# Mutating a minibinder against a DUF3127 domain

The surface covered by the binder ran from the target's N-terminus, across strands bearing exposed nonpolar side chains, to a helix with polar and acidic ones. The target was a DUF3127 domain-containing protein from a candidate division TA06 bacterium, and the binder was a 63-residue miniprotein that faced it mainly with a four-stranded sheet.

Target sequence: MPERKDPLRVDTVGVTIKIMTEPFVINTTRGYAPAVNVQVQDTGEERTMFIGAKSLADPLQHMVESNGGRFSGLKLSLKKQSDDRYAGYLVDEVKD

Starting binder: MKRIYLEVFKAKDMSIVLEIVNNKIKSYLTYINGKLISTVEGDGEPVSEDEIKNYEIIKEIED

Modelled complex:
């Protein structure tokens, strides 16, 4: 069982992360929410990233398929499209 | 023994399913295009009947 970490915060500046786990869920006041743990590449800090937003889940699914069916090891560049609380994500895979 | 498979997240081609044994989470199952791609062992977090009825039971086994 992955340890729950502090939540990842994403804004319009953006962040590069590496996914460290396969998906699990967190029981929130709104119900079960899907999550992975990530490492922020600039700082090495570990965070829990919720993956239920369509703008994140849809591109992530394709990246997982191209990564041999694994979430772990994927590197993403994430940012919000705007400052709106409900703004979607811009998601790019970072290849080395 | 009562085993329930509860779908708690569905995107276009991805889903996450809880394997619940005796009302406790045994594992988290991730499917892409109907194929099981990962299993993560749970820590036995309990699941209430109220939570179960908010989601779809995709399979139920009782021994």

All structures and effects on binding described here were computed, not measured. Each step mutated the best design so far, called the template, and was compared with it. Residues belong to the binder unless identified as the target's.

## Step 1: V40K, D43S and E51D

Together, V40K, D43S and E51D left predicted binding about the same. On strand 4, V40 had rested against target P2 and E22. The longer, positively charged lysine gave up the proline, reached target F24 and formed a salt bridge with target E3. Loop residue S43 only grazed target M1, while D51, in the helix, preserved the hydrogen bond to target N27. Gains and losses may have cancelled, and the starting design remained the template.

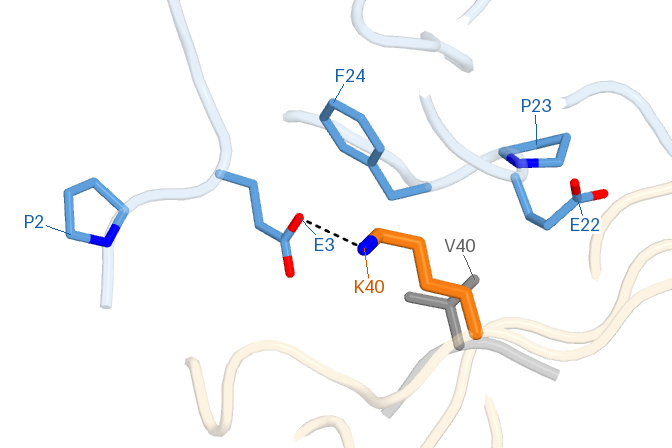
V40K near target P2, E3, E22 and F24, with the old side chain in gray, the new one in orange and target residues in blue. Here and below, any dashes link polar atoms that lie close in one sampled model; the text counts only contacts that most of the models share.

## Step 2: Y28H

Y28H was predicted to stabilize the complex. The tyrosine on strand 3 had lain against target M1, F24 and V25. Histidine kept those neighbors and added a hydrogen bond to the backbone of target V25, while V8 also came into contact with that valine. A compact ring with nitrogen atoms can combine packing with hydrogen bonding, which plausibly explained the gain. This variant became the template.

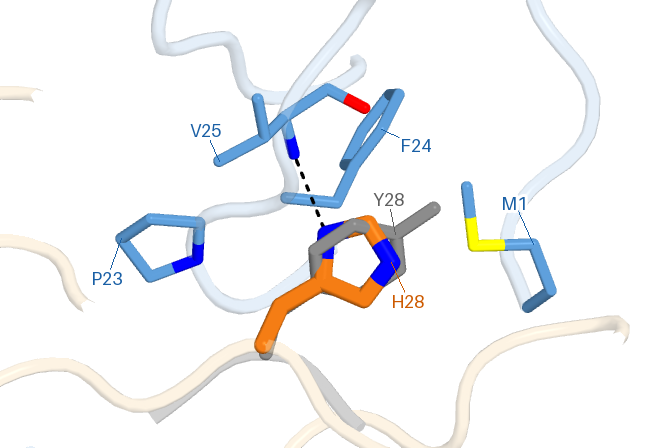
Y28H beside target M1, P23, F24 and V25.

## Step 3: I37N, E41S and D43F

The variant with I37N, E41S and D43F was a poorer predicted binder. On strand 4, I37 had made nonpolar contact with target F71; asparagine exchanged this for hydrogen bonds to target G69 and R70. S41 retained the backbone pairing with target M1, and F43 touched that methionine as aspartate had. The new polar bonds may not have repaid the lost packing, although no mutation was tested alone. The template was kept.

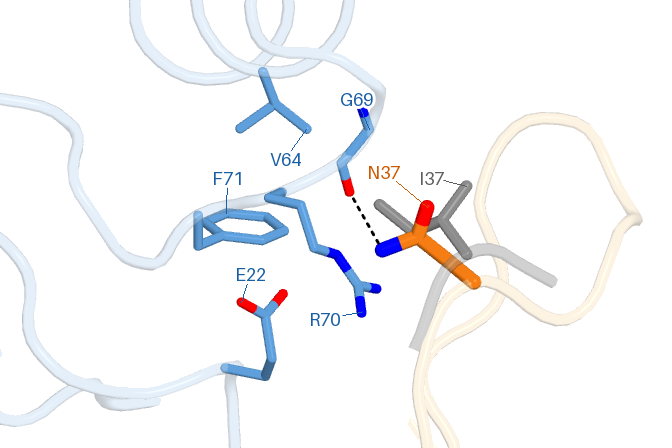
I37N with target G69, R70 and F71.

## Step 4: F9V, I32L and I37Y

Combining F9V, I32L and I37Y was predicted to destabilize the complex greatly. On strand 1, F9 had spanned target P34, G52 and A57, whereas the small valine reached only the proline. L32, on strand 3, lost target E65, and Y37 lay against target G69 instead of F71. M14 also lost its hydrogen bond to target Q61. Thinner packing was a likely cause, but it could not be traced to one mutation, and none was carried forward.

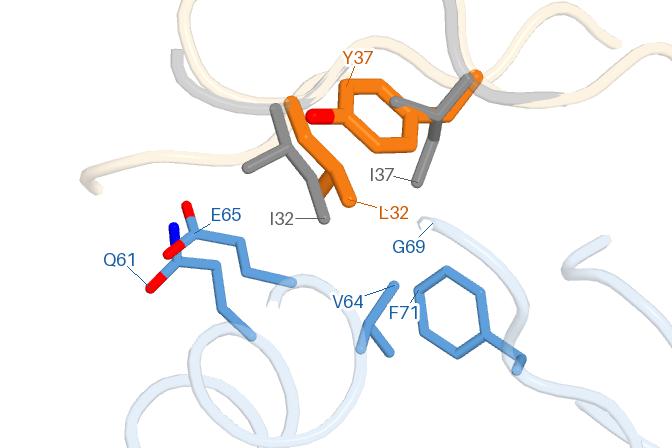
I32L and I37Y among target Q61, V64, E65, G69 and F71.

## Step 5: T30F

T30F produced a much poorer predicted binder. Both threonine and phenylalanine at this strand 3 position touched target P23 and F71, so the larger side chain found no new partner. Around it, I32 lost target V64, F9 lost target A57, and M14 lost its backbone hydrogen bond to target Q61. The ring may have been too bulky, shifting the sheet against the target. Threonine stayed.

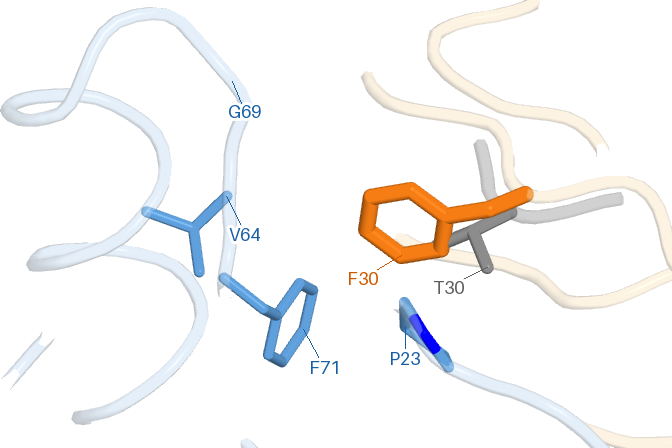
T30F near target P23, V64 and F71.

## Step 6: I32L, N33K and E51Q

With I32L, N33K and E51Q, the design was a better predicted binder. In the loop after strand 3, N33 had hydrogen-bonded to target E65; lysine lay along that glutamate and formed a salt bridge with it. Q51 kept the hydrogen bond to target N27 and added both packing and a hydrogen bond with target Y32. L32 retained target E65 but withdrew from target Q61 and V64, and T30 lost its contacts.

Complementary charge and a neutral amide able to donate and accept hydrogen bonds may have outweighed the lost packing, though their shares could not be separated. All three mutations entered the template.

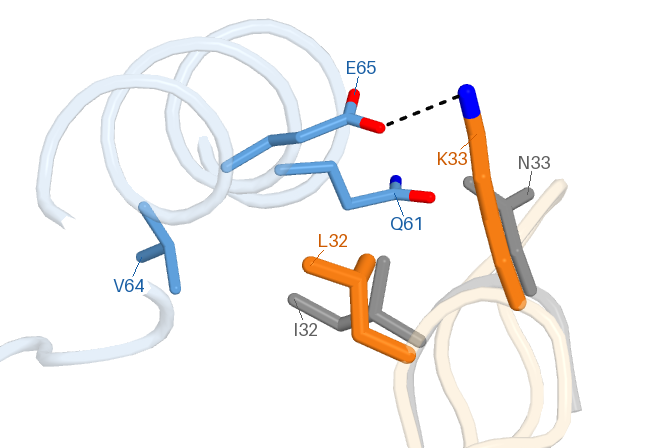
I32L and N33K beside target Q61, V64 and E65.

## Step 7: D13K, L18I and Y55H

D13K, L18I and Y55H were jointly predicted to destabilize the complex. Loop residue K13 formed a salt bridge with target E65, but K33 no longer lay against that glutamate, suggesting that the lysines competed. I18 and H55 preserved their predecessors' contacts around target Y32. However, the hydrogen bonds from Q51 to target Y32 and from E45 to target N27 disappeared. An added salt bridge thus did not guarantee a net gain, and the template was unchanged.

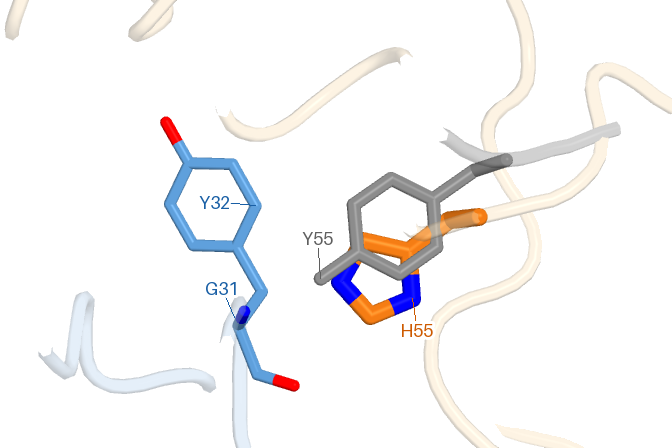
Y55H next to target G31 and Y32.

## Step 8: D13I, L18N and S38D

The D13I, L18N and S38D variant was a far poorer predicted binder and was set aside. It could not be placed reliably on the target, so only the old contacts offered clues. On strand 2, L18 had covered target V25 and Y32, a greasy patch probably ill suited to asparagine. S38 had touched target E22, which an aspartate might repel. D13 had bonded to target Q61 through the backbone, leaving the effect of isoleucine unclear.

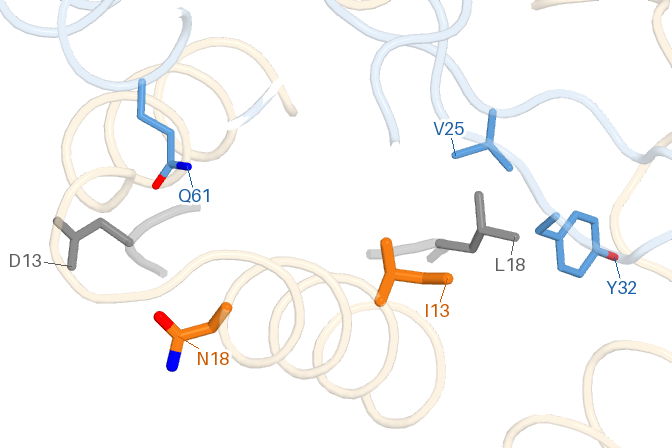
D13I and L18N laid onto the template's pose, with target V25, Y32 and Q61.

## Step 9: H28W

A large destabilization of the complex was predicted for H28W. Tryptophan still touched target M1, F24 and V25, but lacked histidine's hydrogen bond to the valine's backbone. The backbone pairing between E41 and target M1 also broke. The larger ring probably could not adopt the same bonding geometry and may have displaced the target's N-terminus. Histidine was retained.

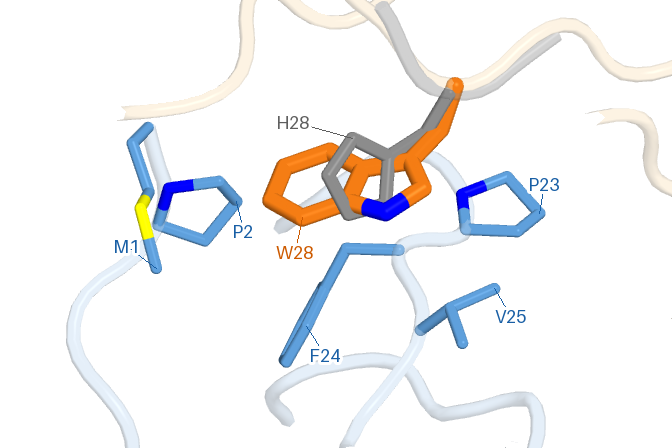
H28W against target M1, F24 and V25.

## Step 10: M14L

M14L neither stabilized nor destabilized the predicted complex appreciably. On strand 2, methionine had touched target Q61 and F71. Leucine lost the packing against the glutamine but kept both the backbone hydrogen bond to it and the contact with the phenylalanine. Either nonpolar side chain seemed adequate, and the template kept methionine.

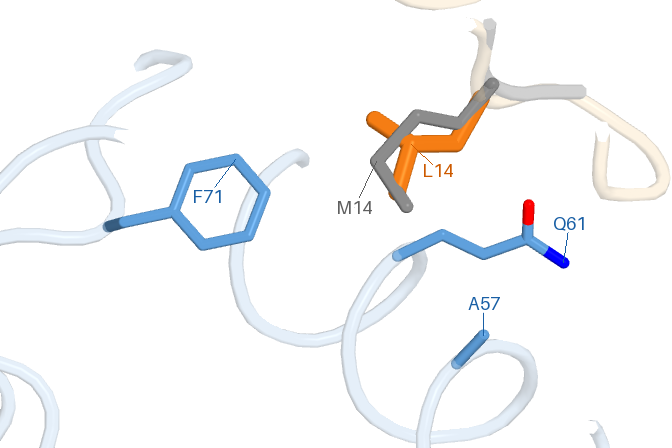
M14L with target A57, Q61 and F71.

## Step 11: F9Y

F9Y was an about equally good predicted binder. Tyrosine covered target P34 and G52 just as phenylalanine had, and added a hydrogen bond to the glycine's backbone. A hydroxyl must give up water to make such a bond, which may explain why it brought no net benefit. Phenylalanine remained in place.

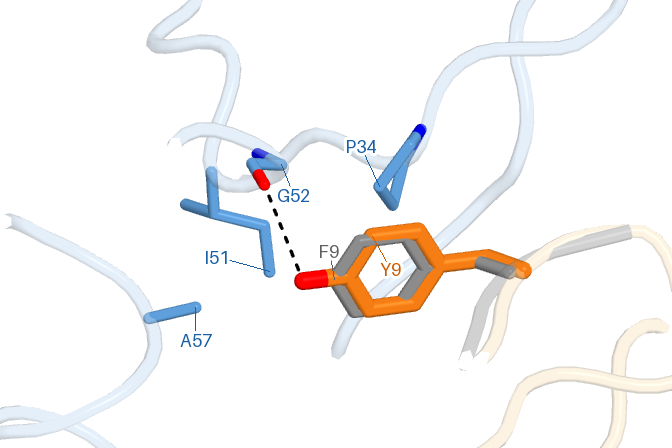
F9Y beside target P34 and G52.

## Step 12: G42F

G42F was predicted to destabilize the complex severely. This glycine, in the loop after strand 4, had scarcely reached target M1. Phenylalanine made fuller contact, but D43 lost that methionine and V40 lost target E22. Glycine can adopt backbone angles that are costly for other residues, so the mutation may have reshaped the loop. It was not adopted.

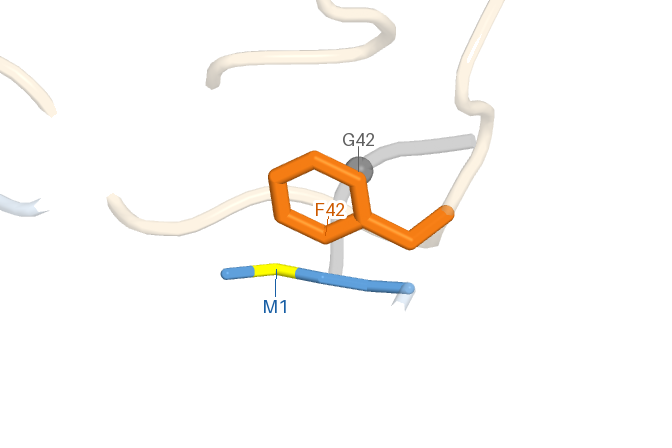
G42F next to target M1.

## Step 13: L32M

Predicted stability hardly changed with L32M. Leucine had touched target E65, while the flexible methionine lay against target Q61 and V64 instead. The target's helix apparently offered alternative resting places of similar value for a medium-sized nonpolar side chain. The template kept leucine.

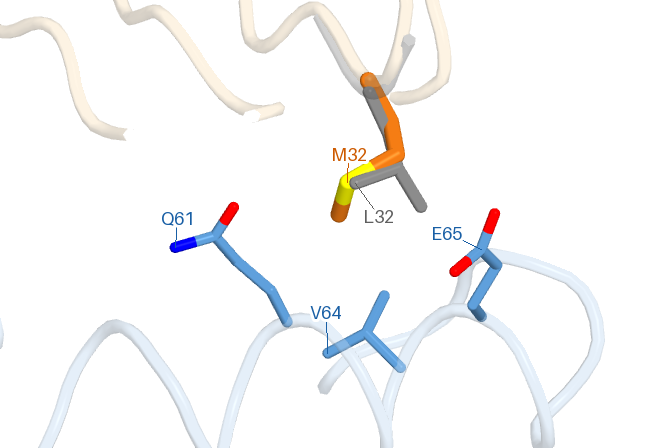
L32M along target Q61, V64 and E65.

## Step 14: H28L

H28L gave a far poorer predicted binder. Leucine still touched target F24 and V25, but it lost target M1 and had no polar group to bond with the valine's backbone. V8 and L18 also lost contact with target V25. Since tyrosine, tryptophan and leucine all lacked that hydrogen bond and all fared worse than histidine, the site seemed to need more than nonpolar bulk. H28 stayed.

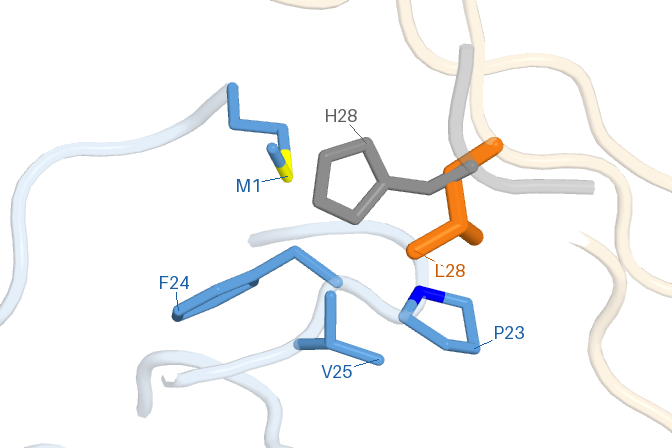
H28L near target M1, F24 and V25.

## Step 15: L18M, S38H and G42N

The combination of L18M, S38H and G42N was predicted to destabilize the complex. M18 still covered target V25 and Y32, and H38 still touched target E22. N42 moved against target M1, while D43 lost that contact and V40 lost target P2 and E22. The resemblance to G42F pointed toward the missing glycine, without clearing the other mutations. The template stood.

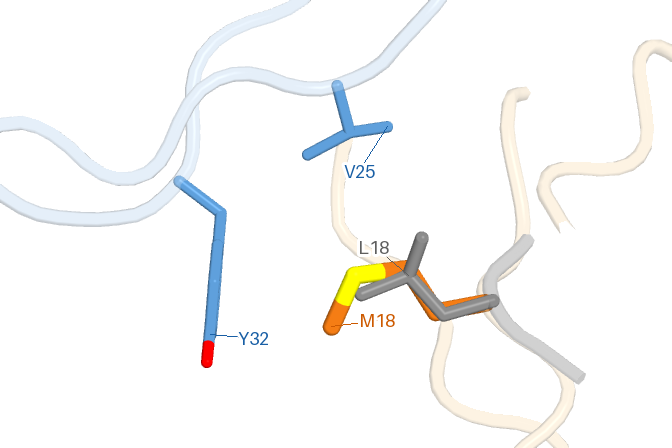
L18M against target V25 and Y32.

## Step 16: I37L

I37L made neither a better nor a poorer predicted binder. Both isomers touched target G69. T30 regained target P23 and L32 regained target Q61, while K33 lost its packing against target E65. These shifts apparently balanced, and isoleucine was kept.

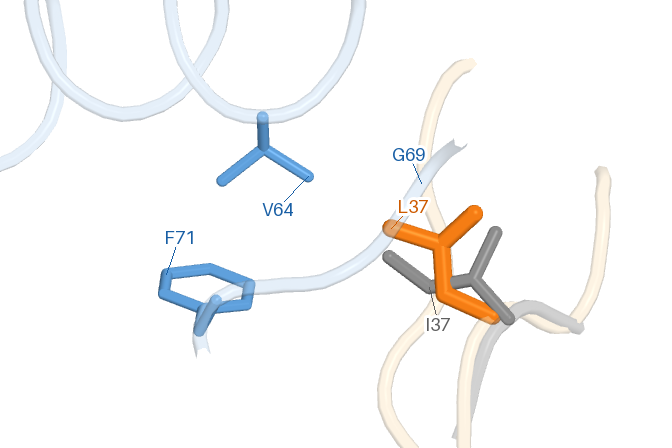
I37L with target V64, G69 and F71.

## The resulting design

The best design overall came from step 6 and carried Y28H, I32L, N33K and E51Q. It was a far better predicted binder than the starting design, with a confidently modelled interface.

Final binder: MKRIYLEVFKAKDMSIVLEIVNNKIKSHLTYLKGKLISTVEGDGEPVSEDQIKNYEIIKEIED

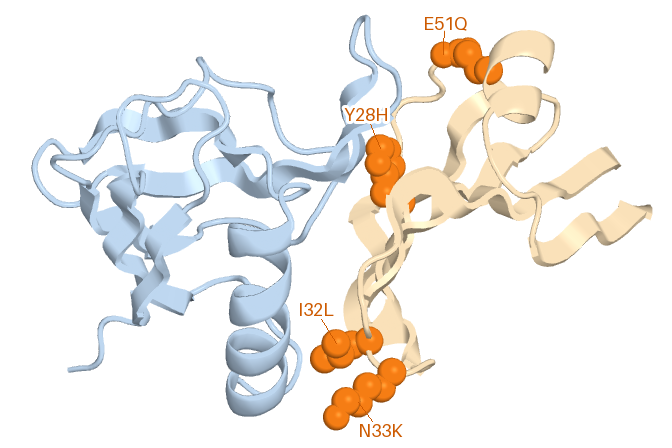
The final complex, with the target in pale blue, the binder in pale orange and side chains that differ from the start as orange spheres.

## What the predictions favored on this target

The clearest preference was for histidine at binder position 28, lying against target M1, F24 and V25 and hydrogen-bonding to the valine's backbone. Nearby, the backbone of E41 paired with target M1, and the adjoining loop did best with glycine at 42.

Nonpolar side chains carried much of the remaining interface: V8 and L18 over target V25 and Y32, I16 on target P34, phenylalanine or tyrosine at 9 over target P34 and G52, and methionine or leucine at 14 against target F71. Leucine or methionine suited position 32, and isoleucine or leucine suited 37.

At the edges, the predictions favored lysine at 33 facing target E65 and glutamine at 51 bonding to target N27 and Y32, though these were tested only together with L32. E45 and Y55 added hydrogen bonds to target N27 and Y32, respectively.

The predictions argued against replacing H28 or G42 and against a large ring at 30. Less certainly, because the evidence came from combined mutations, they disfavored a small residue at 9, a polar one at 18 or 37, an acid at 38 beside target E22, and a second lysine competing for target E65.